# Side-chain requirements of a minibinder against threonylcarbamoyl-AMP synthase

The target is threonylcarbamoyl-AMP synthase from Gammaproteobacteria.

Target sequence: MQSTLLRRAAHVLLKGGVIAYPTEGVYGLGCLPDYHESVQHILNLKGRSQSAGLILIAPDSDQLLDWIAPTKTELKRLNSNTDHPMTWLVTAHEHTPGWLTGGRNTLAVRVTRHPIAAALCREAGSPLVSTSANRSGRPPARTALQARRWLGSELDTVVAGPLSDAPGPSEIRMAQDNRVIRAAAGTISR

Starting minibinder sequence: MKLTKNQWDVIELLREGEYIRAAYVNKGIPTKEFIDKMEEVAAFIKVKLAKIEEAIENGDDDDED

Folding the sequences together gives this model.
């Protein structure tokens, strides 16, 4: 049953659908990065500027290579084992659209170990856009029921499943030099 | 098997119910929380079943998904 539901969700994604799905810390909104209109739908739903950029998640760095052009240093960091979810700003591939990068030369990417999120990427054969599942100014969904209640009219499906044990959004670092861009939730310094 | 979007939604809602049941039995979420969440699952399922019945009455079998 789980694999059937994941294949169905991947089919929805391949047709340009927008879904909610569990991640490490919160439910995410996702679509395939190839679908500009689907990305725009997510941004409109959240009241979020394109200039903010978006995260792509994947089960491994190989799935990201159409979207990033990492240096050896960046690739090593992207593939490193961390104790908590880590989002890396990695040199973008020259063809990666500005509406994913926010107009920057880097793309935010995360290798996810979340079993459902990783399986969705494998079934779709593509990384997924990932952003917290919330409307503008509202807290992100932490359960499938919250996602259905708050966002269900905007979504093509909601994939059920537990979160992992991250407390919230991931840390963001620059992959080339390891500089902190955004601290992990609950660790704000200064 | 080819199912409609609303039929797939019912199947996903049953899966959500299973996760809620497991949280109650294995993680010990409060009984009030379990009841509230299961009542919400049931409410969503009821809405979806009504839509499925309406589609049957109208002869609509052209679900795209």
């Amino acid at each position: 049953m789980q694999s059937t539901l994941l294949r169905r969700a991947a089919h929805v994604l391949l047709k340009g659908g927008v879904i909610a799905y569990p991640t490490e810390g919160v439910y995410g909104l996702g679509c395939l990065p190839d679908y500009h209109e689907s990305v725009q739908h997510i941004l409109n739903l959240k009241g979020r500027s394109q200039s903010a950029g978006l995260i792509l998640i994947a089960p491994d760095s190989d799935q990201l290579l159409d979207w990033i052009a990492p240096t050896k240093t960046e690739l090593k960091r992207l593939n490193s084992n961390t104790d908590h979810p880590m989002t890396w700003l990695v040199t973008a591939h020259e063809h990666t659209p500005g509406w994913l990068t926010g107009g920057r030369n880097t793309l935010a990417v995360r290798v996810t170990r979340h079993p459902i999120a990783a399986a969705l990427c494998r079934e779709a054969g593509s990384p997924l856009v990932s952003t917290s599942a919330n409307r503008s100014g509202r807290p992100p969904a932490r359960t499938a029921l919250q996602a259905r209640r708050w966002l269900g009219s905007e979504l093509d499906t909601v994939v059920a499943g537990p979160l992992s044990d991250a407390p919230g959004p991931s840390e963001i670092r620059m992959a080339q030099d390891n500089r902190v861009i955004r601290a992990a939730a609950g660790t704000i310094s200064r | 098997m080819k199912l409609t979007k609303n039929q797939w939604d019912v199947i996903e809602l049953l899966r959500e119910g299973e996760y809620i049941r497991a949280a109650y039995v294995n993680k010990g979420i409060p009984t009030k929380e379990f009841i509230d969440k299961m009542e919400e699952v049931a409410a969503f399922i009821k809405v979806k079943l009504a839509k499925i019945e309406e589609a049957i009455e109208n002869g609509d079998d052209d679900d795209e998904d």

All structures and binding outcomes described here are computed predictions, not measurements.

## Helix 1 and the target's N-terminal helix

The first mutant combines W8L and I11V in binder helix 1 with E40I in helix 2, and its predicted affinity is far lower than that of the parent, meaning the best design so far. In the parent, Trp8 lies against the target's Thr4, Leu5 and Arg8, and Ile11 also meets Leu5, while Glu40 touches target Leu145 and forms a salt bridge with target Arg149. The mutant cannot be placed reliably on the target. Smaller hydrophobic side chains and a lost charge could both contribute.

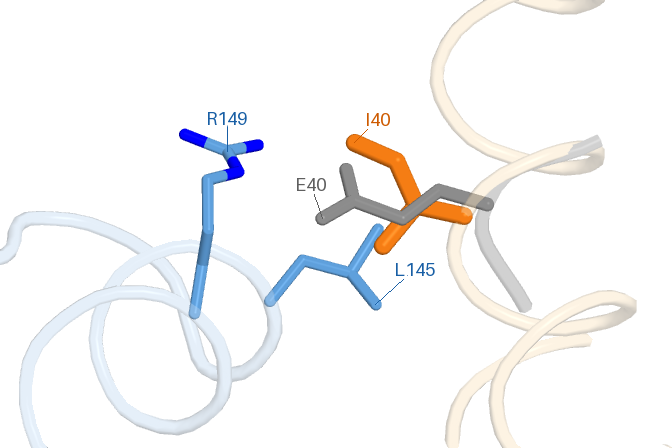
E40I laid onto the parent's pose near target Leu145 and Arg149, with the old side chain in gray, the new one in orange and target residues in blue. Each close-up shows one of several predicted models, with close polar atoms joined by dashes; the text follows the consensus of the predictions, so the two can differ.

W8Y alone also comes out far behind in the prediction, with no dependable binding mode. Tyrosine is aromatic, but its single ring probably covers less of the target's Thr4, Leu5 and Arg8 than the indole of tryptophan does.

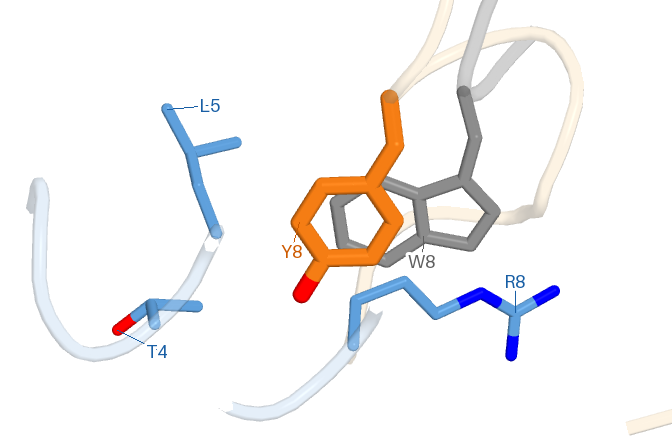
W8Y beside target Thr4, Leu5 and Arg8.

The replacement I11L is expected to enhance affinity, and this mutant becomes the parent. Leucine contacts target Leu5 just as isoleucine does. Elsewhere, binder Glu16 loses its salt bridge to target Arg148 and its contact with target Ala160, and binder Lys37 loosens from target Leu145. These contacts do not explain the gain, although leucine's stronger preference for helices may play a part.

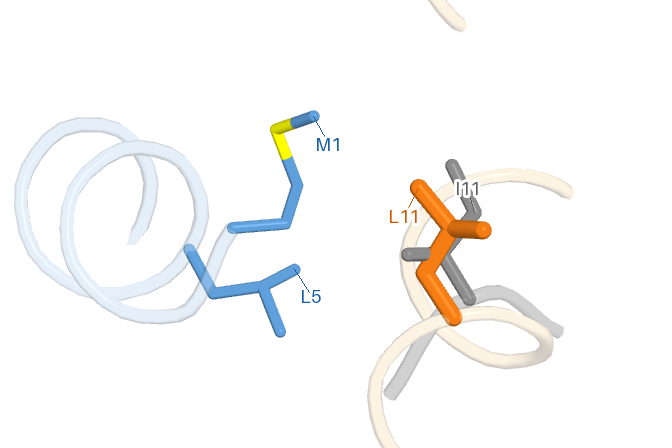
I11L beside target Met1 and Leu5.

Introducing R15L, K37M and V47E together gives a mutant that greatly underperforms in silico. In the parent, Arg15 of helix 1 rests against the target's Gln2, Leu5 and Ala160. On helix 2, Lys37 only grazes target Leu145, and Val47 has no lasting contact. The mutant's position on the target is uncertain, and Arg15, the most engaged of the three, is the natural suspect.

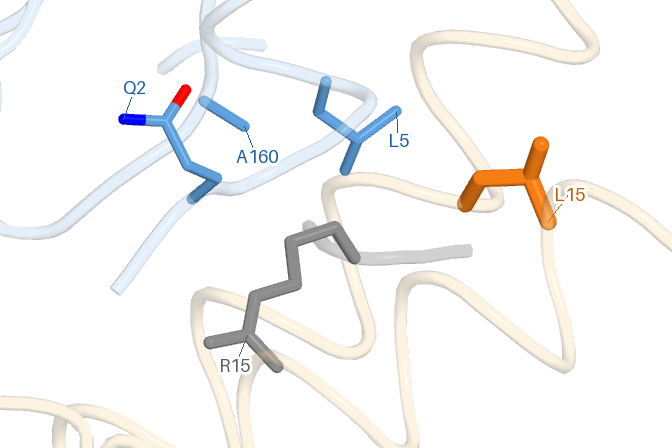
R15L with target Gln2, Leu5 and Ala160.

By itself, R15L is predicted to be very harmful, so it suffices to produce such a loss. Again no convincing complex emerges. Arginine's long side chain and polar tip plausibly suit a site made of both the polar Gln2 and the nonpolar Leu5 and Ala160 of the target, whereas leucine is shorter and wholly hydrophobic.

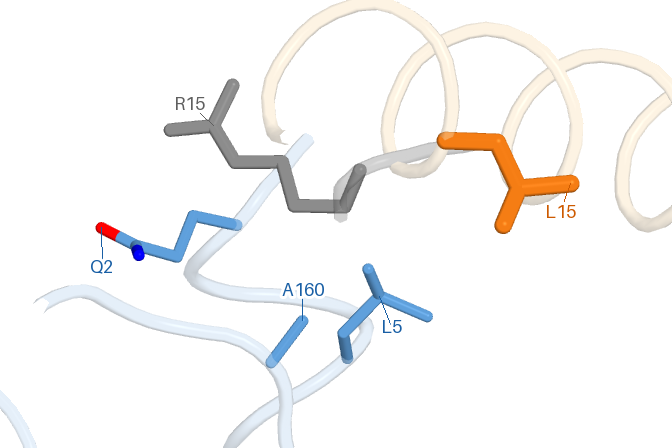
R15L superimposed on the parent's pose, with target Gln2, Leu5 and Ala160.

Q7E, also in helix 1, is predicted to be harmless but brings no advantage, and it is not retained. Neither glutamine nor glutamate makes a stable target contact here, which probably explains why the added charge is tolerated. Binder Leu11 loses its contact with target Leu5 at no apparent cost.

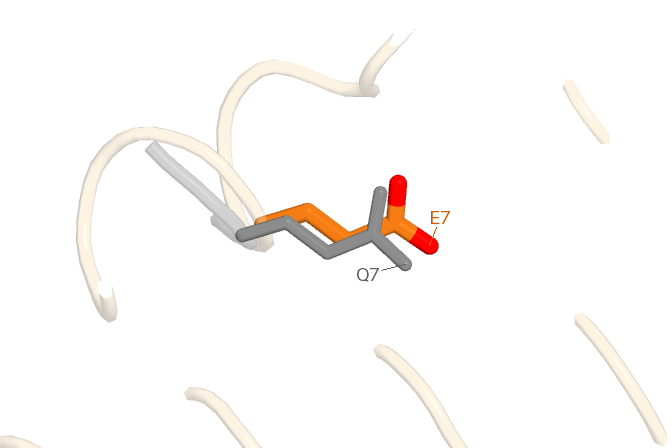
Q7E, with no target residue near enough to be drawn.

## Around the target's Ala160 loop and the interface periphery

Predicted affinity is much lower when D9T and E12Y in helix 1 are joined by F44Q in helix 2. The parent's Asp9 only brushes target Arg148 and Thr157, but its Glu12 touches target Leu5 and hydrogen-bonds to the backbone of target Ala160. Binder Phe44 covers the target's Leu145, Arg148 and Arg149. The mutant has no reliable placement, perhaps through loss of the hydrogen bond or of the aromatic packing, but the effects cannot be separated.

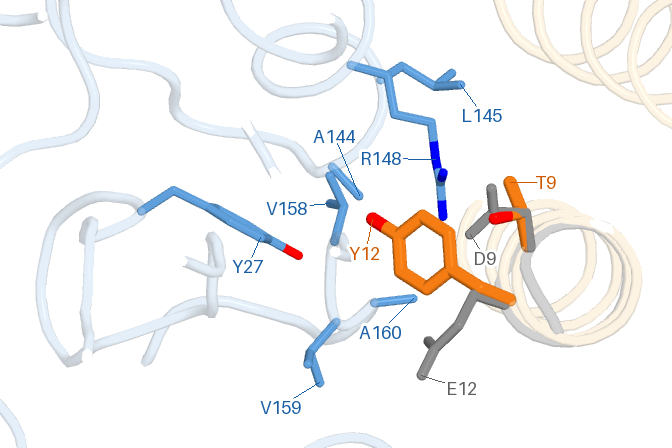
E12Y and D9T overlaid on the parent's pose, among target residues including Arg148, Val158, Val159 and Ala160.

Further along helix 1, Y19K is expected to reduce affinity sharply. Binder Tyr19 hydrogen-bonds to target Gln2 and lies across the target loop formed by Ala160, Gly161 and Pro162. With lysine, the modelled complex is poorly defined. A flat ring fits well against glycine and proline, and a flexible, charged chain is probably a poor substitute.

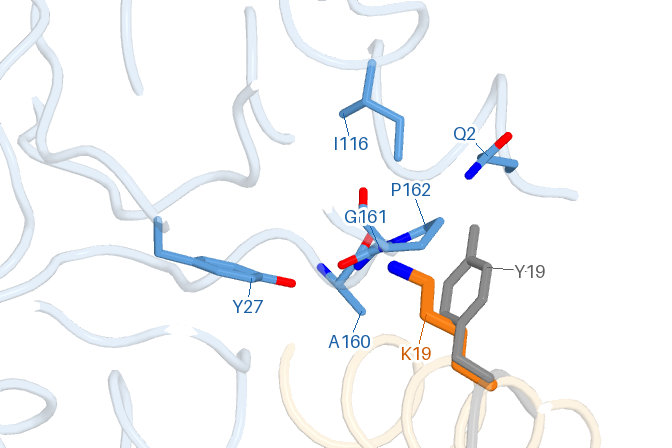
Y19K on the parent's pose, with target residues including Gln2, Ala160, Gly161 and Pro162.

A mutant carrying T4S, T31R and E39K comes out ahead in the prediction, and all three replacements pass into the parent. Binder position 4 is in a loop and positions 31 and 39 are in helix 2, and none holds a target contact before or after. Elsewhere, binder Lys37 returns to target Leu145, and binder Asp65 gains a backbone hydrogen bond with target His11. The benefit seems indirect, perhaps through altered charge or helix positioning, and cannot be assigned to any one replacement.

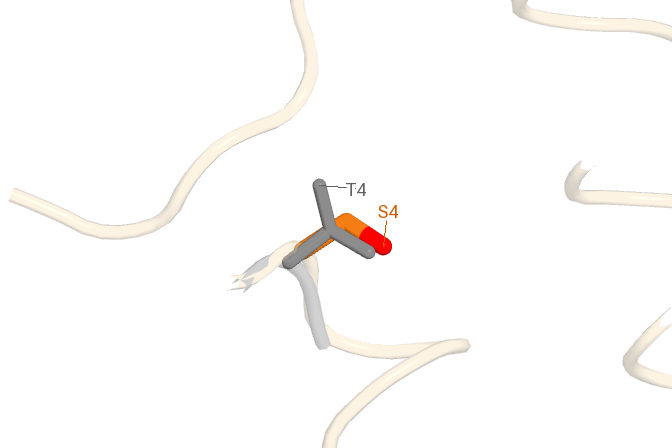
T4S, with no target residue within drawing distance.

The helix 1 combination K5R, W8Q and Y19L falls far behind this new parent in silico. Binder Lys5 contacts target Asp156, and arginine preserves its charge. The other two replacements strip away the rings that meet the target's N-terminal helix and Ala160 loop. No trustworthy binding mode remains, and the earlier single mutants at positions 8 and 19 point to the missing rings as the likelier cause.

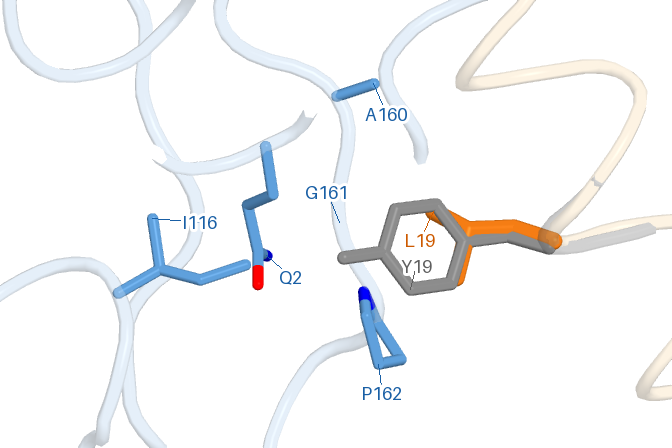
Y19L laid onto the parent's pose near target Gln2, Ile116, Ala160, Gly161 and Pro162.

## The target helix bearing Leu145 and Arg148

With E16I, predicted affinity drops steeply. The parent's Glu16, in helix 1, sits against target Ala144 and Leu145, while the mutant finds no settled position. Although those neighbors are nonpolar, they lie near the start of a helix, where exposed backbone amides favor a carboxylate. Isoleucine cannot accept hydrogen bonds with its side chain, and its branching may also fit poorly.

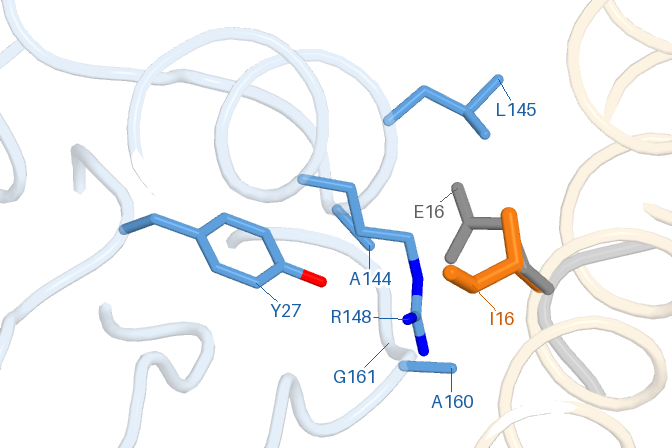
E16I on the parent's pose, with target residues including Ala144, Leu145 and Arg148.

K37M outperforms the parent in silico and is carried forward. Both side chains reach from helix 2 to target Leu145, but uncharged methionine is presumably the better partner for a leucine. Binder Glu16 also gains a hydrogen bond to the backbone of target Leu145 and recovers its salt bridge with target Arg148. The earlier mutant containing both K37M and R15L gave no sign of this benefit, which illustrates how a combination can conceal a useful replacement.

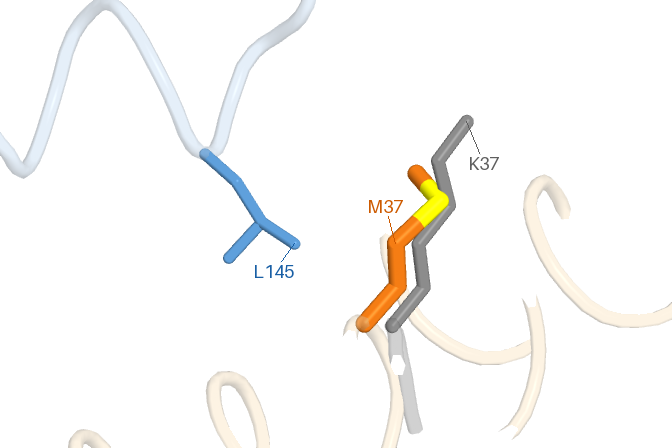
K37M next to target Leu145.

## The binding face of helix 1

Together, R15L, K32E and V47E are expected to reduce affinity greatly. Binder Lys32 and Val47, both in helix 2, have no persistent target contacts, whereas Arg15 still spans target Gln2, Leu5 and Ala160. R15L could account for the absence of a well-defined complex, though an effect of the two new glutamates is not excluded.

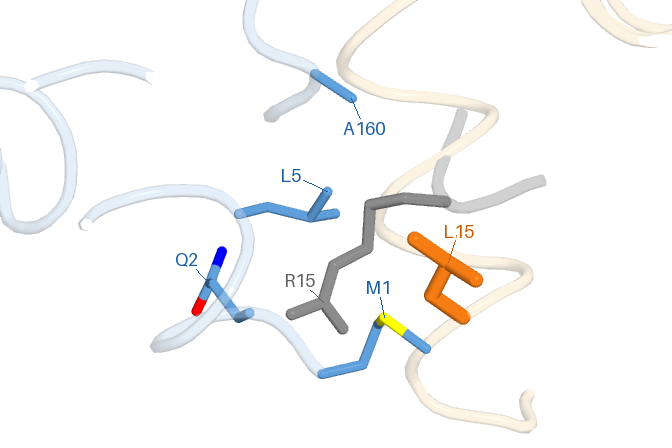
R15L overlaid on the parent's pose beside target Met1, Gln2, Leu5 and Ala160.

Made in the current parent, W8Y lowers predicted affinity, clearly but less severely than in the starting design. This time the contacts can be read: Tyr8 keeps target Arg8 but gives up target Thr4 and Leu5, while binder Leu11 regains contact with Leu5. This supports the inference that the breadth of the indole matters. The replacements accumulated elsewhere may help the complex withstand its loss.

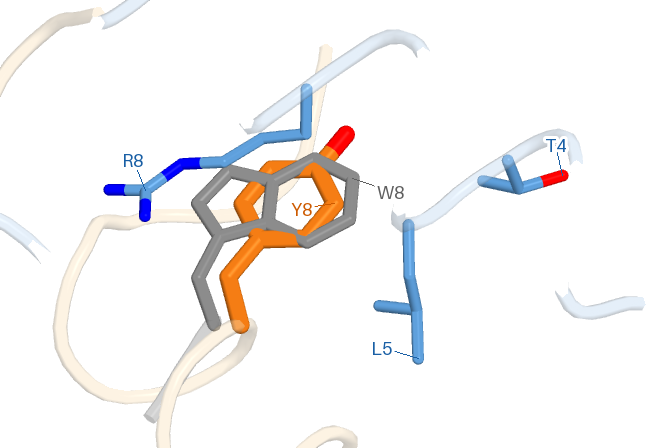
W8Y against target Thr4, Leu5 and Arg8.

R15L alone, repeated in this parent, again comes out far behind in the prediction. Without the arginine that meets target Gln2, Leu5 and Ala160, the binder cannot be positioned with confidence. Gains elsewhere apparently do not make up for its reach and polarity.

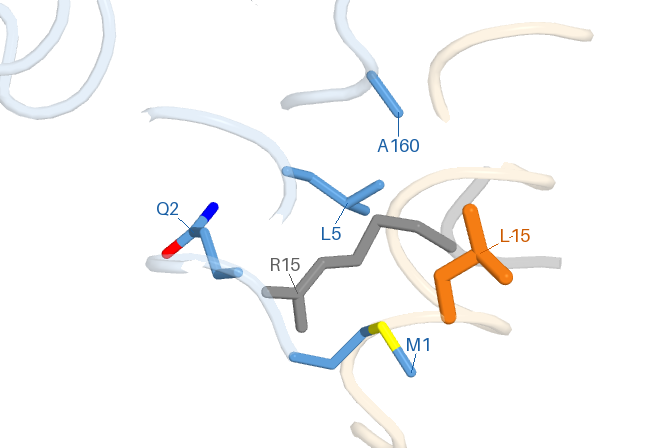
The single replacement R15L on the parent's pose, with target Met1, Gln2, Leu5 and Ala160.

L13Y is predicted to be strongly harmful. Binder Leu13 leans on target Arg148, and the tyrosine mutant yields no credible bound arrangement. The larger ring may crowd this arginine, which binder Glu16 and Phe44 also engage, or disturb the binder's own packing.

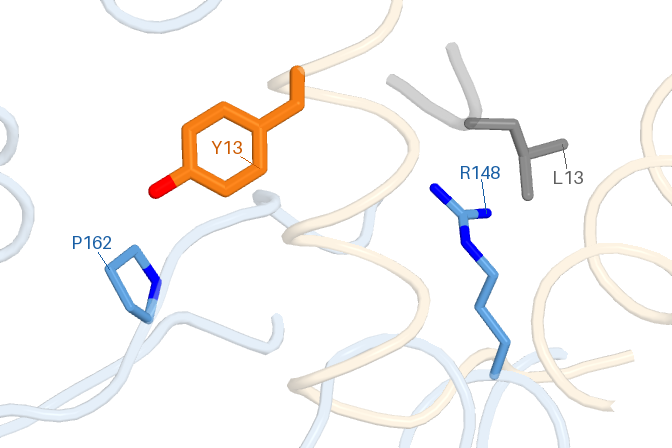
L13Y superimposed on the parent's pose near target Arg148 and Pro162.

## The interface as a whole

The best design is the K37M mutant, which also inherits I11L, T4S, T31R and E39K. Its predicted affinity is far higher than that of the starting design, and its interface is modelled with confidence.

Final sequence: MKLSKNQWDVLELLREGEYIRAAYVNKGIPRKEFIDMMKEVAAFIKVKLAKIEEAIENGDDDDED

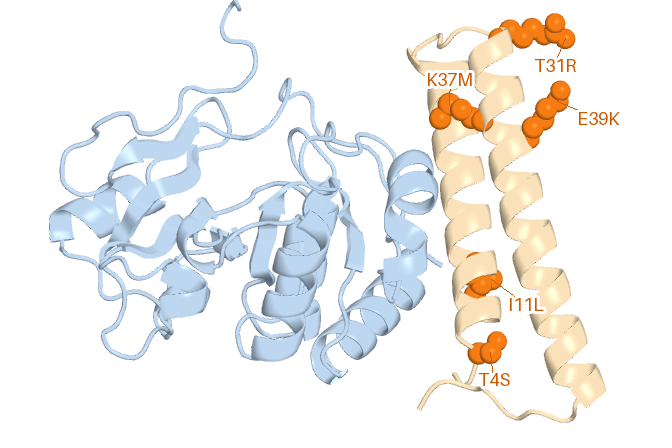
The whole final complex, with the target in pale blue, the binder in pale orange and side chains that differ from the start as orange spheres.

The predictions favor a binder whose first helix presents two aromatic side chains: a broad Trp8 for the target's N-terminal helix and Tyr19 for its loop from Ala160 to Pro162. Between them, they favor a long, polar Arg15 reaching target Gln2, Leu5 and Ala160, a moderately sized Leu13 at target Arg148, and an acidic Glu16 that engages both that arginine and the backbone of target Leu145. Leucine is preferred to isoleucine at position 11. Binder Glu12 hydrogen-bonds to the backbone of target Ala160, although no mutant isolates its contribution.

On helix 2, the favored design surrounds target Leu145 with hydrophobic Met37, Val41 and Phe44, while binder Glu40 pairs with target Arg149. Of these, only Met37 is supported by a single replacement. The predictions argue against a smaller ring at position 8, tyrosine at 13, branched hydrophobic residues in place of Arg15 or Glu16, and lysine at 19. Positions outside the contact surface, such as 4, 7, 31 and 39, appear to leave more room for change.